# Tuning an antibody against a helix-turn-helix protein

The target is a helix-turn-helix domain-containing protein from Sphingomonas, possibly just one domain of it. An antibody Fv is modelled against a site formed by helices and their adjoining loops.

Target: MPDPITPEEFDALYIARVKALRQLRGMTAGQMSTLLGVPAERYRKYESRTPMPHALMEQFALITGVSVEFLLTGRRVAGKGPYPDVPGPHMIEQWRADRLANGGKSARKHD

Starting antibody: VH: EVQLVESGGGLVQPGGSLRLSCAASGFTLSKYSMVWVRQAPGKGLEWVAFISYDGNNKYYADTMKGRFTISRDNSKNTLYLQMNSLRAEDTAVYYCTRQSDTPLMIDVWGQGTLVTVSS VL: DIQMTQSPSSLSASVGDRVTITCSASSSVYLLYWYQQKPGKSPKPWIYRATKLASGVPSRFSGSGSGTDFTLTISSLQPEDFATYYCQHELFDSQTFGQGTKVEIK

Predicted structure:
């Protein structure tokens, strides 16, 4: 069994997934912040260092066309796909390997 | 004045190819995601393809996958649709369209260019 | 893919009548739009995000609904409202139009 995802890893994947979902939908950060009703500077932090608050998750999930569960967890359930190609637990070994190469810091967090 | 002008339509045999062009004026194409929409004579609107503002994401209706390619040349302010393996069912007016930067509505439509696929 | 079904396919009404067009989605949608198309012309943006009128749209038009069921209403039909109206779910890989509702003025 692979090591459990830590809370820090969960947040890092979630932050990366929020950014990836917006990018995959072909939206600018400004367009997303407008639809969510938050200032653009605050929204940009949700894609870089601050987990997007749960209060915005339902609206974000609707805008990006995923379930709230997938937005939160990134879990891919057999028979329930297809899923968008975004960061999630299935990438944890590559994410950990990239972190070791980067001196313990995730490369994806700085994208 | 914001405009989209399509060209490249015409008569083509089944199995043939056409390349549609769409010239944008009055706005910077690279700031907008773009969509091709078609309408068969006397029928409703049908989505064909999407390309994101930066060109990194392209999506197609299922019946067009593998046959059509959307692309953009932002330096020429021009959108393209390459159509291969054309079928009679592809006969339609093809509209070049722009998604609004105010939540994703198609706000600008070209006049359309007619593609007729007939033996 | 989300299927968008409009009802009715066509209608005929008198000037001054209240007209209601419905759009039903096969699953919940958030970004729902309406377009007006007159014969021989390109479609025009009409209502965005289910309820908000596009620029230049007369106030006799309104949009309502959420989730799976949406309506476009014309409170007092005018001769210039003769057109086909399309609803649309707008999401990058699932951009589906309803089949259209043709409004004819008697």
């Amino acid at each position: 069994m692979p090591d459990p995802i830590t809370p820090e890893e969960f947040d890092a994947l979630y932050i990366a997934r929020v950014k990836a979902l917006r990018q995959l939908r072909g939206m600018t950060a400004g367009q997303m912040s407008t639809l969510l009703g938050v200032p653009a500077e605050r929204y940009r932090k949700y894609e870089s260092r601050t987990p997007m608050p749960h209060a915005l998750m339902e609206q974000f999930a609707l805008i990006t066309g995923v379930s709230v569960e997938f937005l939160l967890t990134g879990r891919r359930v057999a028979g329930k796909g297809p899923y968008p190609d975004v960061p999630g637990p299935h990438m944890i070994e590559q994410w950990r390997a990239d972190r070791l190469a980067n001196g313990g810091k995730s490369a994806r967090k700085h994208d | 004045e914001v405009q989209l002008v399509e060209s490249g339509g015409g008569l083509v045999q089944p199995g043939g190819s056409l390349r549609l062009s769409c010239a944008a004026s009055g706005f910077t194409l690279s700031k907008y995601s773009m969509v091709w929409v078609r309408q068969a004579p006397g029928k409703g609107l049908e989505w064909v393809a999407f390309i994101s503002y930066d060109g990194n994401n392209k999506y197609y209706a299922d019946t067009m996958k593998g046959r059509f390619t959307i692309s953009r040349d932002n330096s020429k302010n021009t959108l393209y649709l390459q159509m291969n393996s054309l079928r009679a069912e592809d006969t339609a007016v093809y509209y070049c369209t722009r998604q609004s930067d105010t939540p994703l509505m198609i706000d600008v439509w070209g006049q359309g260019t007619l593609v007729t696929v007939s033996s | 893919d989300i299927q968008m079904t409009q009802s009715p396919s066509s209608l005929s009404a008198s000037v001054g009548d209240r007209v209601t067009i419905t759009c039903s989605a096969s699953s919940s949608v958030y970004l729902l739009y309406w377009y007006q198309q007159k014969p021989g012309k390109s479609p025009k943006p009409w209502i965005y995000r289910a309820t908000k009128l596009a620029s230049g749209v007369p106030s006799r038009f309104s949009g309502s609904g959420s989730g799976t069921d949406f309506t476009l209403t014309i409170s007092s039909l005018q001769p210039e409202d003769f057109a086909t109206y399309y609803c649309q779910h707008e999401l990058f890989d699932s951009q589906t139009f309803g089949q259209g509702t043709k409004v004819e003025i008697k």

The site centres on target L24 to L35 and Q59 to G65. Antibody residues are marked heavy or light, and unmarked residues belong to the target. Numbering is sequential along each chain, not by an antibody scheme. All structures and outcomes here are computed predictions, untested by experiment.

Each step mutates the running best, initially the starting antibody.

## The heavy chain, from G26 to L35

Step 1 is heavy Y53→D, in CDR-H2, where the tyrosine rests against G26 and T28. The mutation is predicted to strongly disfavor binding. No reliable pose emerges, but a short, charged side chain probably cannot replace the ring's broad surface.

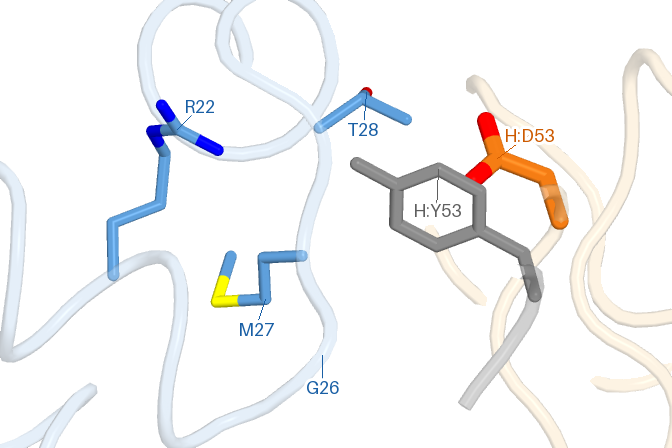
Heavy Y53→D near G26, M27 and T28, with the old side chain gray, the new one orange and target residues blue. Here and below, any dashes link polar atoms that lie close in one sampled model; a bond that most other predictions lack is treated as absent in the text.

Step 2, heavy P103→N, replaces a CDR-H3 proline lying against L35. Predicted binding moves upward, making this the running best. The asparagine only grazes L35, while the heavy S100 backbone gains a hydrogen bond to Q31. Removing the rigid proline may let the loop settle differently.

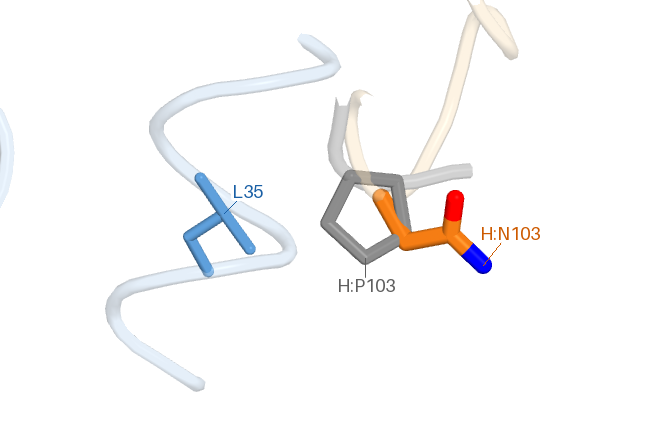
Heavy P103→N beside L35.

Step 3, heavy L104→F, changes the next residue, which contacts M27, Q31 and L35. The variant is expected to fall far short of the running best. Its placement is too uncertain for contacts to explain why.

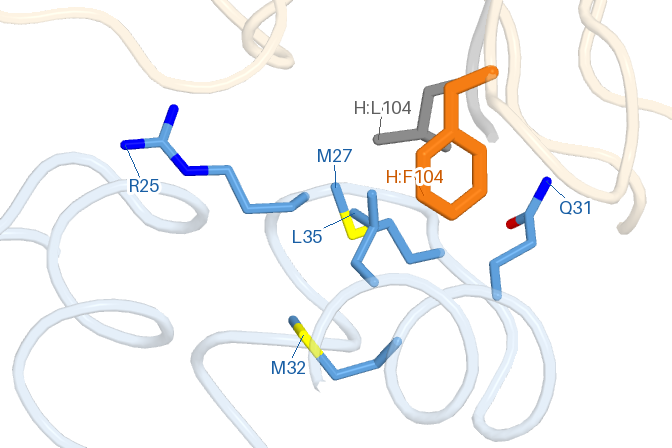
Heavy L104→F near M27, Q31 and L35.

## CDR-L3 and CDR-H2 around L24

Step 4 combines heavy N56→K/N57→V with light L91→T/F92→I. Heavy N56 has no stable contact and heavy N57 meets L24; in CDR-L3, light L91 touches G65 and light F92 touches L24 and R25. Carrying these mutations, the antibody is probably a stronger binder, and it becomes the running best.

Light I92 nestles among L21, L24, R25, T64 and P84, with a backbone-to-backbone hydrogen bond to T64. Light T91 reaches T64 and G65, heavy V57 stays on L24, and heavy K56 remains unengaged. The backbone bond to Q31 passes from heavy S100 to heavy D101. The branched isoleucine plausibly suits this largely nonpolar patch, though no mutation can be credited individually.

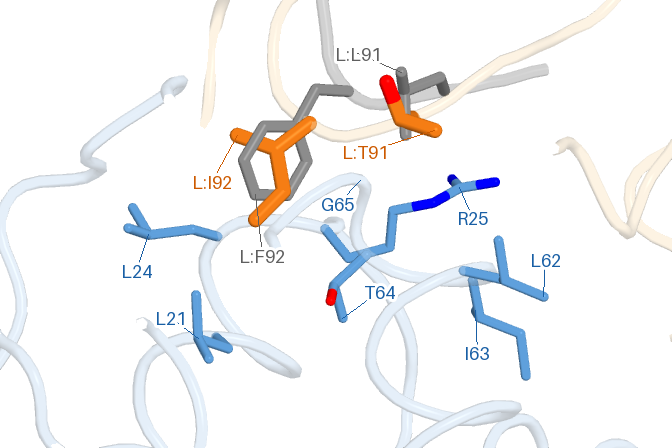
Light L91→T/F92→I among L21, L24, R25, T64 and G65.

Step 5 makes heavy Y53→I/Y59→R and light T91→R/I92→Y. It alters those new light-chain contacts, the ring over G26 and T28, and heavy Y59's hydrogen bond to the L24 backbone. In the model, the set strongly disfavors binding. The pose shifts: heavy I53 meets Q31, heavy R59 loses the bond, light R91 moves to P82, and light Y92 to Y83 and P84. The larger light-chain residues may not fit beside T64.

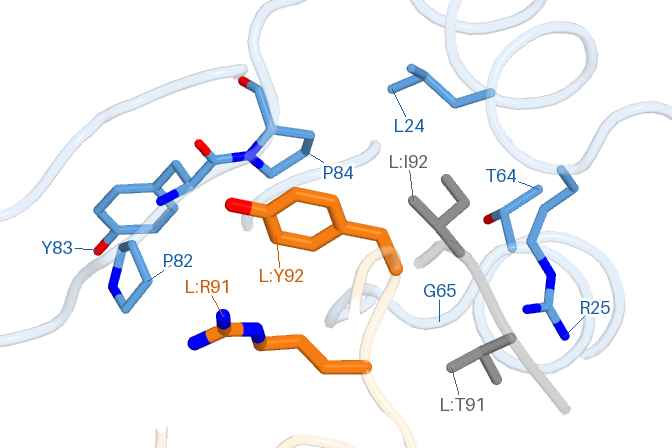
Light T91→R/I92→Y with T64, G65, P82, Y83 and P84.

## Around R25 and Q31

Step 6, heavy Q99→E, adds charge at a CDR-H3 position with no lasting target contact. The predicted direction for binding is downward. The glutamate only brushes R25 and Q31. Among other rearrangements, light E90 loses its backbone hydrogen bond to R25 and heavy Y53 leaves G26. The charge may unsettle its neighbours without earning a salt bridge.

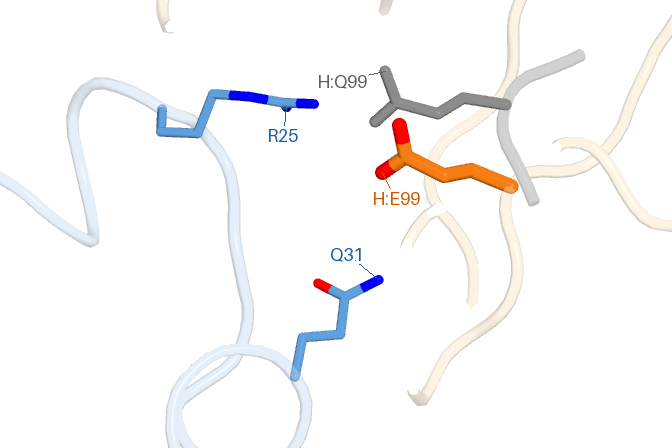
Heavy Q99→E near R25 and Q31.

Step 7 joins heavy F50→Y/Y53→H/S100→A with light S28→D. Heavy Y53 covers G26 and T28, while the others make glancing contact: heavy F50 with R25 and G26, heavy S100 with Q31, and light S28 with L62. The variant is expected to fall short of the running best. Heavy Y50 bonds to the R25 backbone, but heavy H53 hardly reaches the loop and light T91 leaves T64 and G65. Light D28 also sits near E58, where like charges may repel.

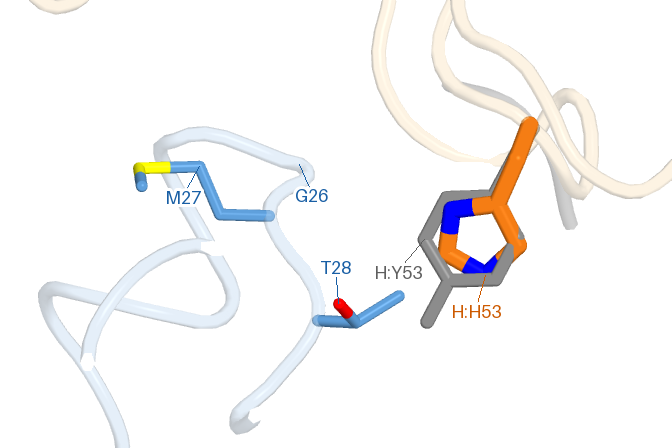
Heavy Y53→H beside G26, M27 and T28.

Step 8 is heavy V57→Y/Y59→F/S100→L with light T91→H. Heavy V57 and Y59 engage L24, heavy S100 skims Q31, and light T91 contacts T64 and G65. The result is probably a much weaker binder. There is no dependable pose to inspect, though added bulk and the loss of heavy Y59's hydroxyl could both contribute.

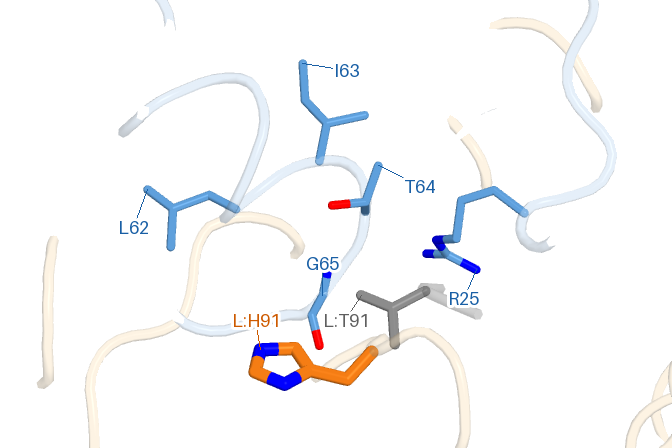
Light T91→H near R25, T64 and G65.

Step 9, heavy L104→W, replaces the leucine now resting on M27 and L35. Its computed influence on binding is roughly neutral, so leucine stays. Tryptophan keeps those contacts and adds Q31, but the backbone bonds from heavy D101 to Q31 and light I92 to T64 disappear. Gains and losses may cancel, and size alone seems not to explain the earlier phenylalanine result.

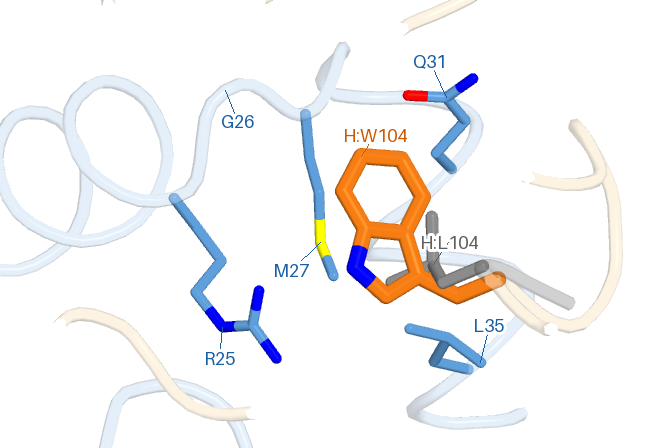
Heavy L104→W against M27, Q31 and L35.

## The G26 to T28 loop and its neighbours

Step 10 combines heavy Y53→F/Y59→H/D101→E with light E90→Q. Heavy Y53 lies on G26 and T28, heavy Y59 bonds to L24, heavy D101 bonds to Q31, and light E90 forms a salt bridge with R25. Predicted binding drops sharply. Heavy H59 keeps its bond, but heavy F53 loses G26, heavy E101 only grazes Q31, and light Q90 offers R25 a hydrogen bond without the opposite charge. Small losses from conservative mutations may add up.

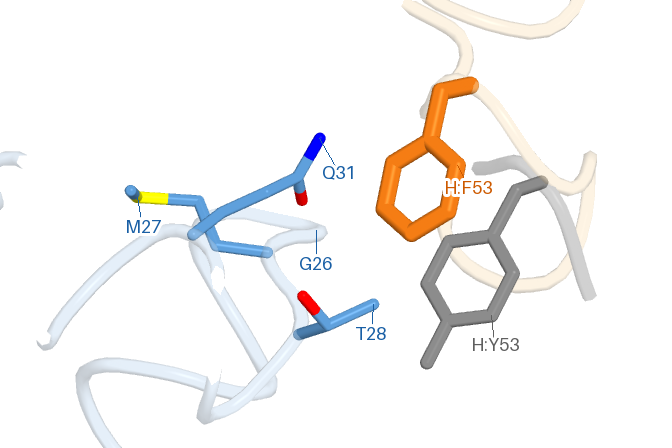
Heavy Y53→F with G26, M27, T28 and Q31.

Step 11 changes only the ring over G26 and T28, with heavy Y53→T. The variant is expected to trail the running best. Threonine makes just faint contact with T28, and is probably too short to cover the loop.

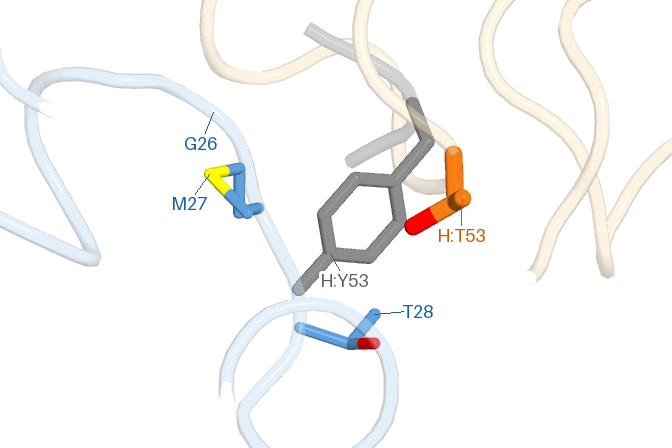
Heavy Y53→T beside G26, M27 and T28.

Step 12 tries heavy Y53→H alone at the same contact. This antibody is probably a weaker binder than the running best. Histidine retains T28 but loses G26, suggesting that a smaller ring cannot span the loop as tyrosine does.

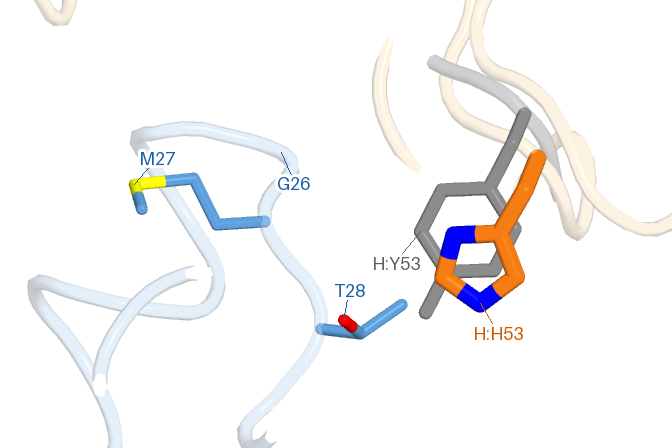
Heavy Y53→H near G26, M27 and T28.

## The light-chain loops, from Q59 to G65

Step 13, light D93→G, removes a CDR-L3 side chain with no persistent target contact. The mutation is predicted to favor binding and joins the running best. Glycine makes no steady contact either, so contacts do not explain the gain. Extra backbone freedom or the removal of charge might help.

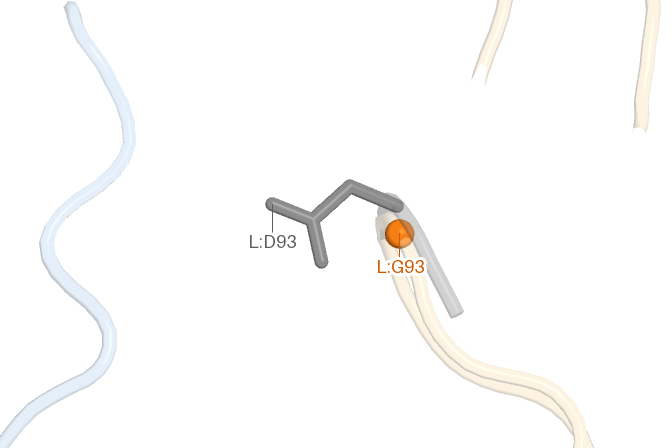
Light D93→G, with no target residue close enough to draw.

Step 14, light I92→L, swaps in an isomer at the position touching L21, L24, R25, T64 and P84. Computed binding heads steeply downward. Leucine retains only R25 and T64, and the backbone bond to T64 is gone. Since both residues are similarly hydrophobic, the position of the branch probably matters.

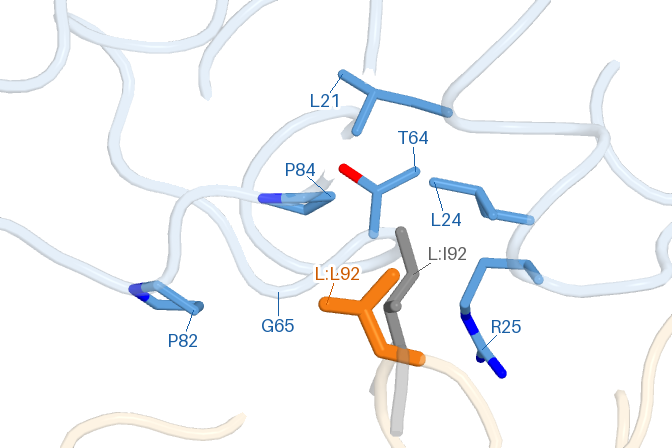
Light I92→L among L21, L24, R25, T64 and P84.

Step 15 pairs heavy D101→V with light Y30→Q/L31→V/R49→I. Heavy D101 bonds to Q31. In CDR-L1, light Y30 bonds to Q59 and lies along L62 and I63, while light L31 contacts L35 and I63; light R49, in CDR-L2, skims L35. The variant is expected to fall far below the running best. The pose shifts, putting light Q30 at G65 and V66, and light V31 and I49 at L62, while heavy V101 loses the Q31 bond. Trimming CDR-L1's nonpolar surface may remove an anchor.

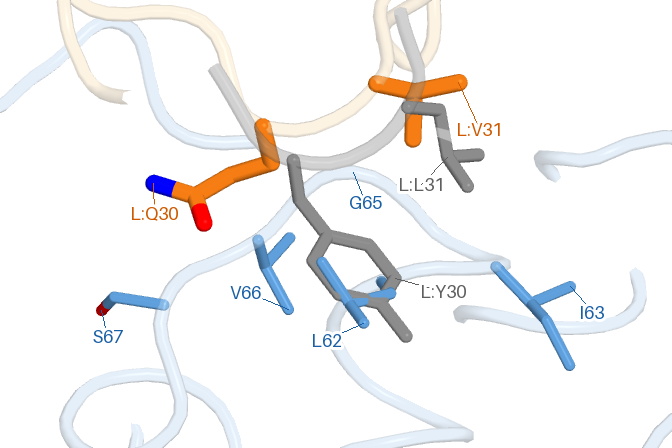
Light Y30→Q/L31→V near L62, I63, G65 and V66, with the old antibody laid onto the new pose.

## The whole interface

The overall best design comes from step 13 and carries heavy N56→K/N57→V/P103→N and light L91→T/F92→I/D93→G. It is predicted to bind far better than the start, with moderate confidence in the modelled interface.

Best design: VH: EVQLVESGGGLVQPGGSLRLSCAASGFTLSKYSMVWVRQAPGKGLEWVAFISYDGKVKYYADTMKGRFTISRDNSKNTLYLQMNSLRAEDTAVYYCTRQSDTNLMIDVWGQGTLVTVSS VL: DIQMTQSPSSLSASVGDRVTITCSASSSVYLLYWYQQKPGKSPKPWIYRATKLASGVPSRFSGSGSGTDFTLTISSLQPEDFATYYCQHETIGSQTFGQGTKVEIK

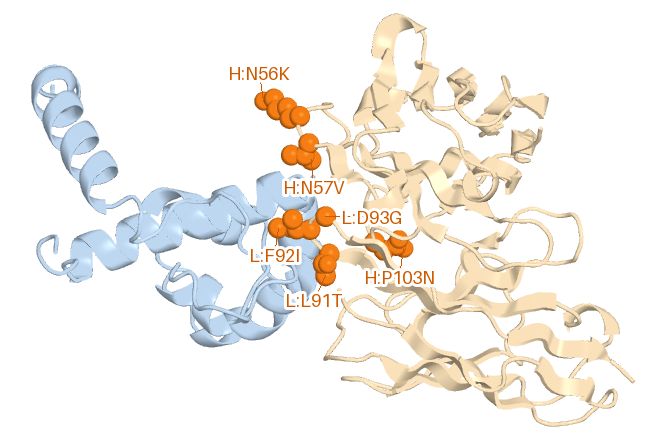
The final complex, with the target pale blue, the antibody pale orange and side chains that differ from the start as orange spheres.

On the heavy chain, the predictions favor tyrosine at 53 across G26 to T28, with heavy S33 and Y59 hydrogen-bonding to the backbones of G26 and L24. Heavy V57 supplies nonpolar contact with L24, and heavy L104 with M27 and L35, where tryptophan does about as well. Asparagine is preferred to proline at heavy 103, near the backbone contact with Q31.

On the light chain, they favor isoleucine at 92 in the patch between L24 and T64, flanked by a small residue at 91 and glycine at 93. The favored design also keeps acidic light E90 against R25, and aromatic light Y30 and aliphatic light L31 around I63, although these positions and light 91 change only in combinations.

The predictions argue against smaller residues at heavy 53, glutamate at heavy 99, phenylalanine at heavy 104 and leucine at light 92. More tentatively, they discourage bulk at light 91 and negative charge near E58. At this site, a side chain's exact shape appears to matter as well as its chemical class.